The binder covered a surface with two distinct parts: a helical stretch rich in leucine and isoleucine, and neighbouring strands bearing arginine, lysine and asparagine. This surface belonged to a target from Pseudomonadota annotated as "Zn-ribbon-containing, possibly RNA-binding protein and truncated derivatives". All structures and effects on binding came from computation, not experiment.

Target sequence: MRKSRGFHSITDSIAQDKSLSGLIQRANQLKKLNDELQLRLPAQVKGMCRLANIRGETAVFICYTQMEASKIRMYSRSILQIMQAEFKISVKKLQLKVELKH

Starting minibinder, 72 residues: SIEFTKKELERLLKKLARIFKSHKPKELNTPEKLRDAVMEFVKSQGELLELLQDHGVTDEDRDRIFKEVMNE

A model of the two together, with the target as the first chain:
């Protein structure tokens, strides 16, 4: 316990819990990966989707309209190839979920 | 890797709630006050709120979790 720092924060307790801090770190890793992936996506699909999960060899993406979904499906092989080649991620399938914002 | 499940995310939200309550038990003495404090932290952690939503941890699930922690 680090009492010499003058206070005991919730942040310190979170950092000491390995499962909790590990999940937060994994969430931050997903955010960082998604930010970098957005820079490399084909121009035709930029801003239309985000990476929400990697489940085994399946990359799970979210978009908001069926029109976006159709376009993303047309570029799915290119997206997977970018993830494999540039990010060294072993994904073979792209799963797309259409999420209604309203 | 970067794999998430609803059950894992619910368990970790419950852990956050316990930590917050243990540090500020008099201030965070209702489920609503606990929810507000924990969810403020969740929103500050990258895309953690979006992750909860994407994996089906609903407002109802979160409210249930905060009530459970308050009753411990």
């Amino acid at each position: 316990m680090r009492k010499s720092r003058g206070f005991h924060s919730i942040t310190d307790s979170i950092a000491q819990d390995k499962s909790l801090s590990g999940l937060i770190q994994r969430a931050n890793q997903l955010k960082k990966l998604n930010d970098e992936l957005q820079l490399r996506l084909p121009a035709q699909v930029k801003g239309m989707c985000r990476l929400a999960n990697i489940r085994g060899e399946t990359a799970v993406f979210i978009c908001y309209t069926q029109m976006e979904a159709s376009k993303i499906r047309m570029y799915s092989r290119s997206i997977l190839q970018i993830m494999q080649a540039e990010f060294k991620i072993s994904v073979k399938k792209l799963q797309l979920k259409v999420e209604l914002k309203h | 890797s970067i794999e998430f499940t609803k059950k894992e995310l619910e368990r970790l939200l419950k852990k956050l709630a316990r930590i917050f309550k243990s540090h500020k038990p008099k201030e965070l003495n209702t489920p609503e006050k606990l929810r507000d404090a924990v969810m403020e932290f969740v929103k500050s952690q990258g895309e953690l709120l979006e992750l909860l939503q994407d994996h089906g941890v609903t407002d109802e699930d979160r409210d249930r979790i905060f009530k459970e922690v308050m009753n411990e």

Each step mutated the working design, meaning the best binder up to that point, and was compared with it. Mutated residues always belong to the binder.

## Step 1: positions 20 and 50

Tyrosine in place of Phe20, with aspartate in place of Glu50, improved predicted binding. The ring at position 20, in helix 1, still lay against target Ile10. The shorter acid in helix 3 touched target Arg50 but lost its salt bridge, while binder Leu48 gained contact with target Ala27. These contacts did not clearly explain the gain. Both mutations were carried forward.

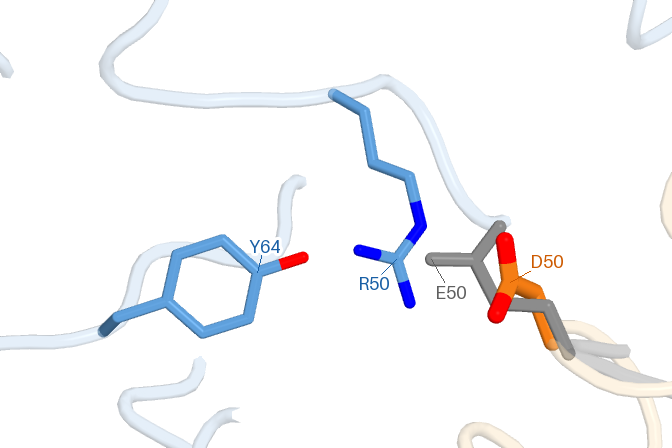
Aspartate (orange) in place of Glu50 (gray), with target Arg50 and Tyr64 (blue). Here and below, any dashes link polar atoms that lie close in one sampled model; the discussion ignores those that don't recur across predictions.

## Step 2: positions 19 and 23

Phenylalanine in place of Ile19 and glutamate in place of His23 were together predicted to weaken binding. His23 had hydrogen-bonded to target Ser13 and the backbone of target His8, and glutamate did neither. Phe19 left target Ile10 for target Asp17 and Leu20. The missing hydrogen bonds may have outweighed the new packing, and the pair was dropped.

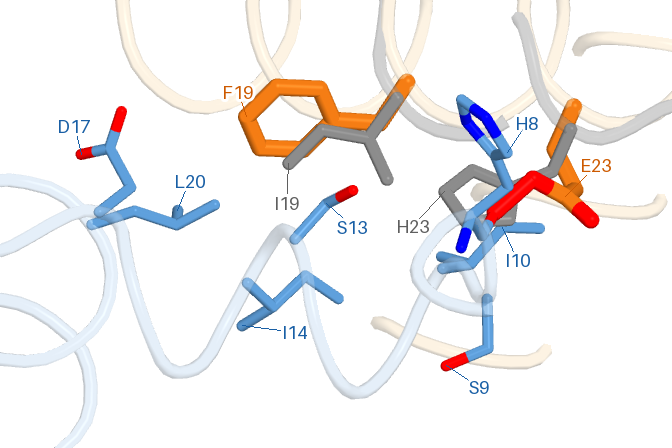
Phenylalanine in place of Ile19 and glutamate in place of His23, with target residues including His8, Ile10 and Ser13.

## Step 3: positions 16, 24 and 48

Glutamate in place of Leu16, asparagine in place of Lys24 and valine in place of Leu48 gave a large predicted loss and were discarded. As the binder shifted, position 16 lost target Ile14, position 24 lost its marginal contact with target Ile10, and position 48 moved from target Ala27 to Leu23 and Ile24. Pressing the charged Glu16 against hydrophobic target Leu20 was one plausible cost.

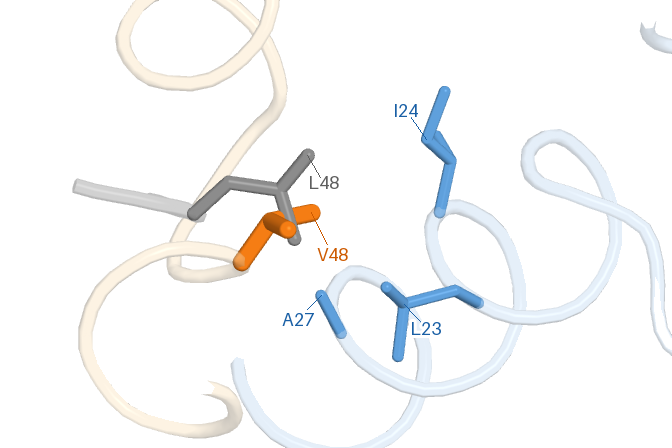
Valine in place of Leu48, with target Leu23, Ile24 and Ala27.

## Step 4: positions 3 and 24

With threonine in place of Glu3 and phenylalanine in place of Lys24, predicted binding was reduced. Thr3 exchanged contact with target Arg55 for a hydrogen bond to the backbone of target Ile54, and Phe24 settled against target Ile10. Binder Leu48 lost target Ala27, but the mixed changes offered no clear cause. Neither mutation was kept.

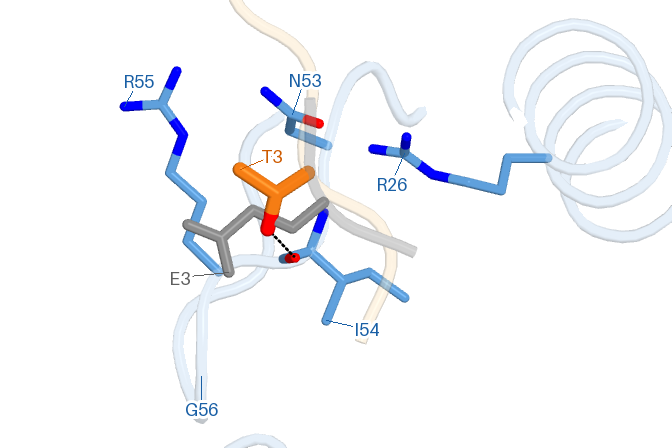
Threonine in place of Glu3, with target residues including Arg26, Ile54 and Arg55.

## Step 5: positions 9 and 16

The combination of isoleucine in place of Leu9 and tryptophan in place of Leu16 was predicted to be neutral. Position 9 lost a faint contact with target Leu23. In a shifted pose, the large indole left target Ile14 but covered target Leu20, Leu23 and Ile24, perhaps offsetting contacts lost at the binder's N-terminus. The working design stayed as it was.

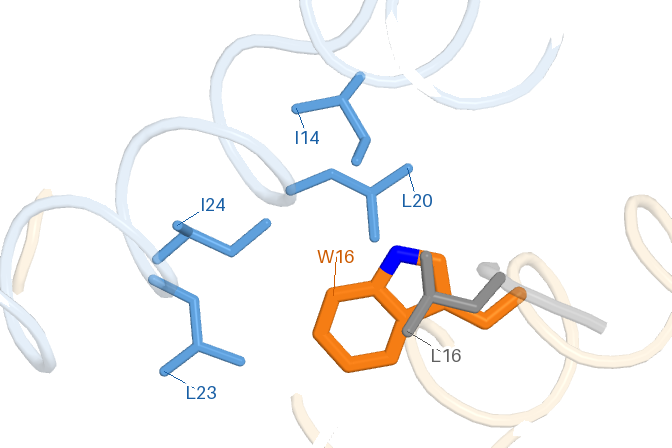
Tryptophan in place of Leu16, with target Ile14, Leu20, Leu23 and Ile24.

## Step 6: positions 4 and 53

Alanine in place of Phe4, with histidine in place of Gln53, was expected to reduce affinity greatly. Phe4 had lain among target Leu23, Arg26, Ala27, Leu30 and Asn53, whereas alanine made no lasting contact. His53 rested against target Glu99, and the binder moved. The loss could not be assigned to either mutation alone, and the variant was set aside.

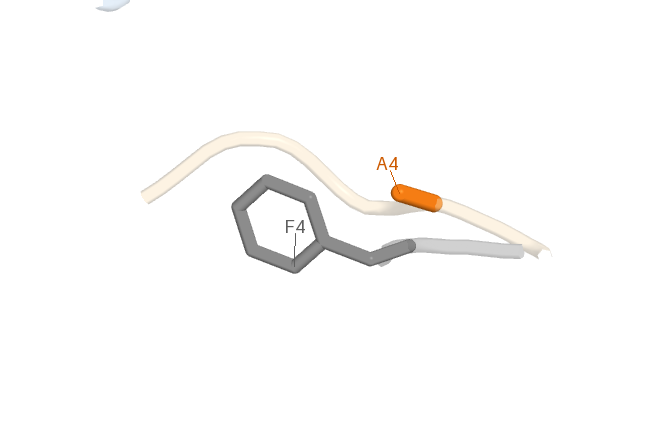
Alanine in place of Phe4, with the old binder overlaid on the new pose and no target residue near enough to draw.

## Step 7: positions 3 and 4

Alanine in place of both Glu3 and Phe4 was expected to enhance affinity greatly. Neither alanine held on to the target, and binder Glu8 lost its salt bridge to target Arg26. The binder instead repositioned, bringing Gln45 onto target Ile24 and forming a backbone hydrogen bond between Glu47 and target Ala27. In this pose, binder Asp54 paired with target Arg55 and Lys97.

Releasing the N-terminal loop may have let the rest of the binder seat better. Because Ala4 was also present in step 6, removal of the ring alone could not explain both outcomes. Both alanines entered the working design.

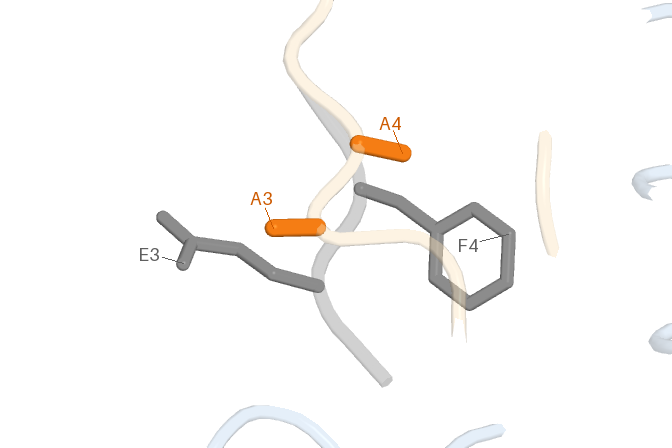
Alanine in place of Glu3 and Phe4, with the old binder overlaid on the new pose and no target residue near enough to draw.

## Step 8: positions 12 and 16

Predicted binding was essentially unchanged with aspartate in place of Leu12 and isoleucine in place of Leu16. Asp12 still touched target Leu20 and Leu23 and hydrogen-bonded to target Ser19, while Ile16 kept target Leu20 but lost Ile14. Having a polar partner may have made the acid tolerable beside the hydrophobic patch. The mutations were not adopted.

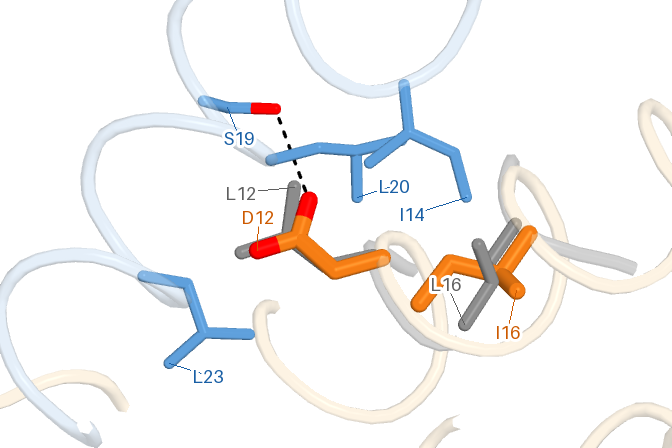
Aspartate in place of Leu12 and isoleucine in place of Leu16, with target Ile14, Ser19, Leu20 and Leu23.

## Step 9: positions 16, 20 and 54

Phenylalanine in place of Leu16, arginine in place of Tyr20 and glutamate in place of Asp54 were jointly predicted to be strongly deleterious. Positions 16 and 20 retained their partners in a shifted pose. Glu54 preserved the salt bridges to target Arg55 and Lys97, but lost the hydrogen bond to target Asn53 and contact with target Val60. The longer acid may have fitted poorly, as may a charge beside target Ile10. None was retained.

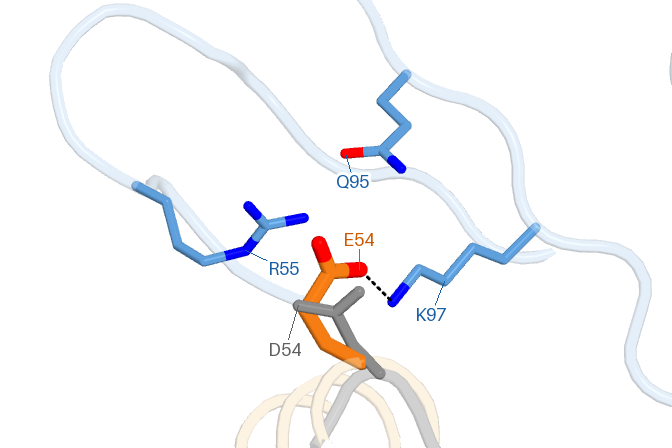
Glutamate in place of Asp54, with target Arg55, Gln95 and Lys97 and the old binder overlaid on the new pose.

## Step 10: positions 12, 51 and 54

Isoleucine in place of Leu12, glutamine in place of Leu51 and threonine in place of Asp54 sharply reduced predicted binding and were rejected. The binder moved, and Ile12 reached only target Leu20. Polar Gln51 gave up the leucine's packing against target Ala27, Leu30 and Asn53, and uncharged Thr54 could form no salt bridges. Both parts of the interface thus appeared to suffer.

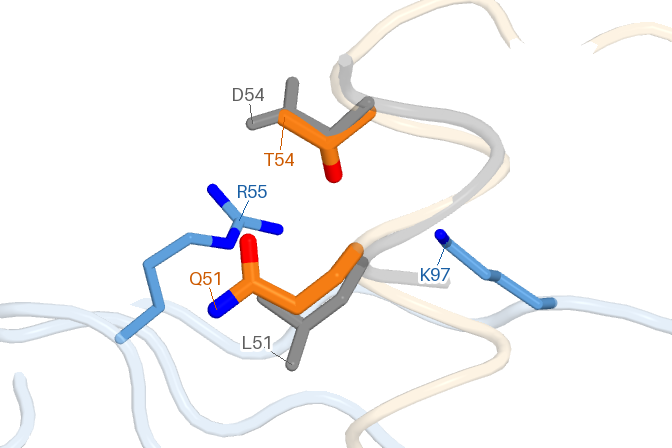
Threonine in place of Asp54 and glutamine in place of Leu51, with target Arg55 and Lys97 and the old binder overlaid on the new pose.

## Step 11: positions 15 and 48

Isoleucine in place of Lys15, with phenylalanine in place of Leu48, was predicted to weaken binding markedly. The salt bridge from position 15 to target Asp17 disappeared, and Phe48 kept target Leu23 but lost Ala27. The missing charge or the bulkier ring could have driven the accompanying change of pose. The working design was left unaltered.

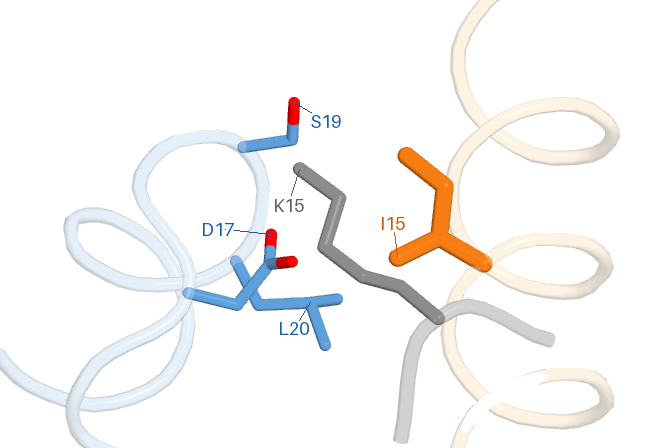
Isoleucine in place of Lys15, with target Asp17, Ser19 and Leu20.

## Step 12: positions 50 and 54

Serine in place of Asp50 and alanine in place of Asp54 produced a predicted loss and were not kept. Removing the two acids eliminated their salt bridges to target Arg50, Arg55 and Lys97, suggesting that the basic strands favored negative charge. Binder Glu47 paired with target Arg50 instead, which may have limited the cost.

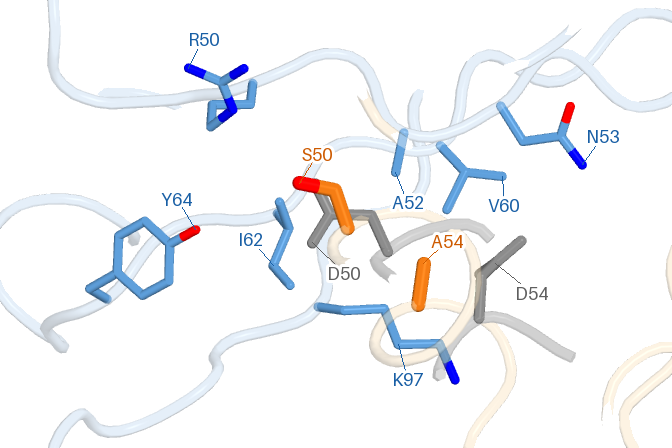
Serine in place of Asp50 and alanine in place of Asp54, with target residues including Arg50, Asn53 and Lys97.

## Step 13: positions 20 and 47

With glutamate in place of Tyr20 and leucine in place of Glu47, predicted binding was greatly reduced. Leu47 touched a broader patch, trading a backbone hydrogen bond with target Ala27 for one with target Ala52. However, the pose changed, separating binder Leu12 from target Leu23 and binder Leu16 from target Leu20. An acid probably also suited target Ile10 less well than a ring did. Both mutations were discarded.

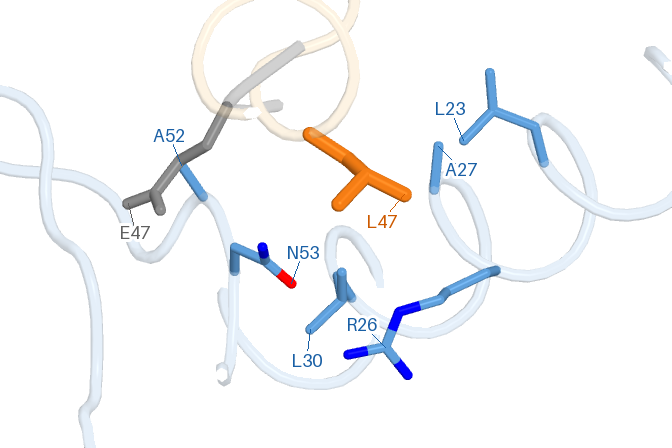
Leucine in place of Glu47, with target residues including Ala27, Leu30 and Ala52 and the old binder overlaid on the new pose.

## Step 14: positions 12, 20 and 45

Isoleucine in place of Leu12, threonine in place of Tyr20 and phenylalanine in place of Gln45 brought a large predicted loss and were dropped. The variant could not be placed reliably, so no new contacts could explain the result. All three original residues had rested on the target's helical surface, and phenylalanine could not reproduce the hydrogen bond from Gln45 to target Asn28.

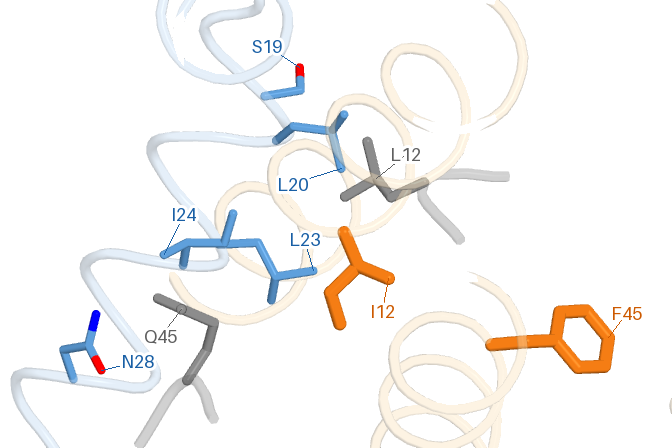
Isoleucine in place of Leu12 and phenylalanine in place of Gln45, overlaid on the earlier pose, with target residues including Leu20, Ile24 and Asn28.

## Step 15: positions 47, 48 and 51

Tyrosine in place of Glu47, alanine in place of Leu48 and proline in place of Leu51 were expected to reduce affinity substantially. Tyr47 made broad contacts, including a hydrogen bond to target Asn34, but Ala48 and Pro51 only grazed the target. Lost leucine packing, possibly compounded by proline distorting helix 3, seemed to dominate. None was carried forward.

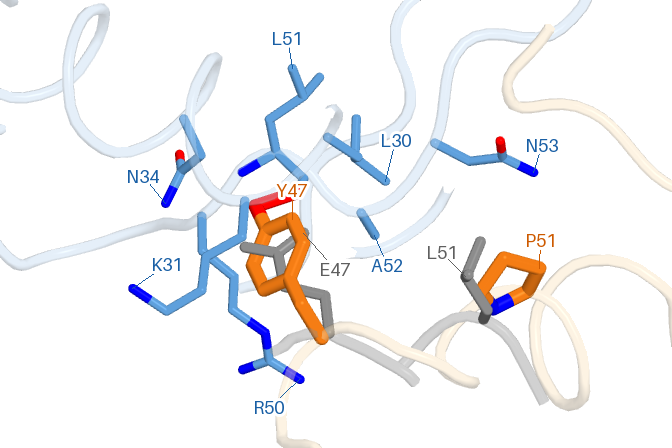
Tyrosine in place of Glu47 and proline in place of Leu51, with target residues including Leu30, Asn34 and Ala52.

## Step 16: positions 15 and 41

Isoleucine in place of both Lys15 and Phe41 was predicted to be highly deleterious and was rejected. No dependable pose emerged. Lys15 had paired with target Asp17, and Phe41, in helix 2, had spanned target Ile14 and Ile24, so losing either the charge or the ring's reach may have contributed.

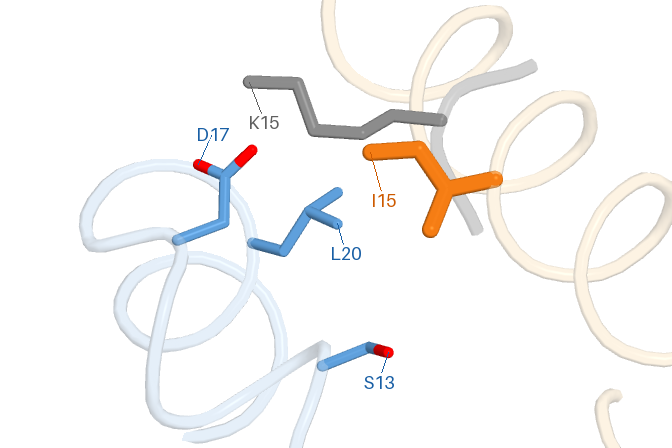
Isoleucine in place of Lys15, with target Ser13, Asp17 and Leu20.

## Step 17: positions 9, 47 and 51

Phenylalanine in place of Leu9, serine in place of Glu47 and isoleucine in place of Leu51 were predicted to strengthen binding. Phe9 stayed on target Leu23, and Ile51 held target Ala27 and Leu30 while losing Asn53. Ser47 preserved the backbone hydrogen bond with target Ala27 and added a bond to the backbone of target Lys31. An extra polar anchor with largely intact packing may have helped, though no mutation was tested alone. All three joined the working design.

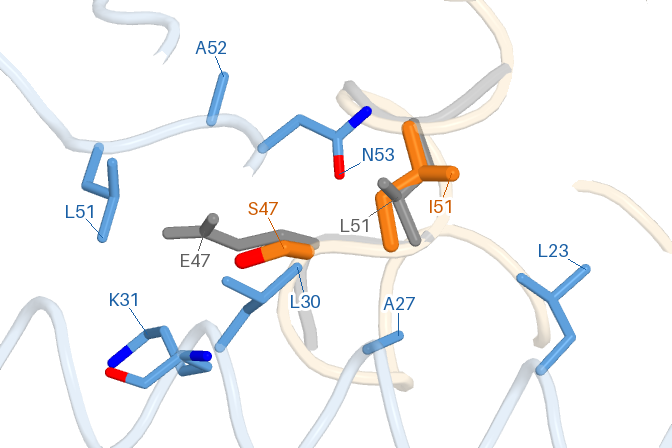
Isoleucine in place of Leu51 and serine in place of Glu47, with target residues including Ala27, Leu30 and Lys31.

## Step 18: positions 1, 20 and 41

Glutamate in place of Ser1, arginine in place of Tyr20 and methionine in place of Phe41 led to a large predicted loss and were not adopted. The pose was too uncertain to interpret. Ser1 had made no stable contact, so the likelier cause was removal of the rings that had covered target Ile10, Ile14 and Ile24.

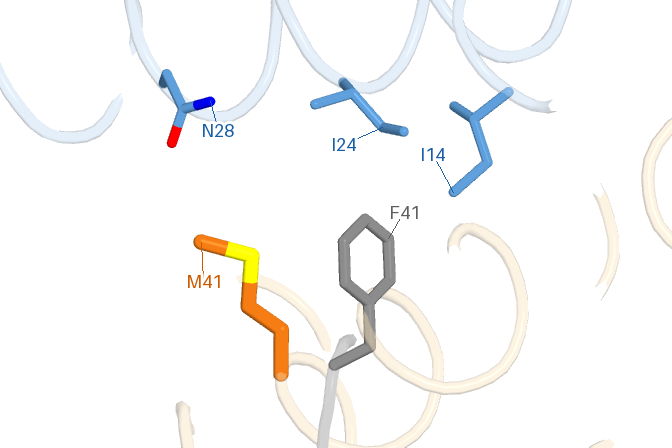
Methionine in place of Phe41, overlaid on the earlier pose, with target Ile14, Ile24 and Asn28.

## The final design and the target's preferences

The best design was that of step 17, with predicted binding greatly improved over the start. It carried Ala3, Ala4, Phe9, Tyr20, Ser47, Asp50 and Ile51, and its interface was modelled with confidence.

Final sequence: SIAATKKEFERLLKKLARIYKSHKPKELNTPEKLRDAVMEFVKSQGSLLDILQDHGVTDEDRDRIFKEVMNE

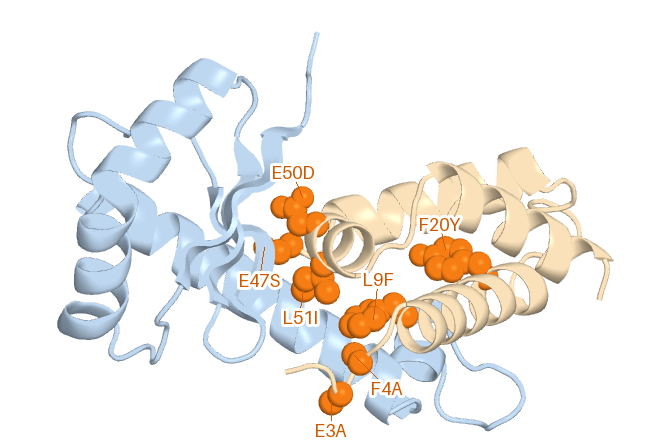
The final complex, with the target in pale blue, the binder in pale orange and side chains that differ from the start as orange spheres.

Because mutations came in groups, preferences at single positions remained inferences. Against the target's helical surface, the predictions favored aromatic rings at binder positions 20 and 41 and hydrophobic side chains at 9, 16, 19, 48 and 51, while position 12 accepted leucine or, alongside Ile16, aspartate. Around this core they favored polar anchors: Lys15 for target Asp17, His23 for target Ser13, Gln45 for target Asn28 and Ser47 for the target backbone. Against the basic strands they favored aspartates at 50 and 54, and at the N-terminus a pair of alanines that stayed off the target.

The predictions disfavored variants that replaced the ring at 20 with a charged or small polar residue, removed the ring at 41 or the charge at 15, resized Leu48, put glutamine or proline at 51, or lengthened or neutralized Asp54. Broader contacts at position 47 did not appear to compensate for hydrophobic packing lost elsewhere.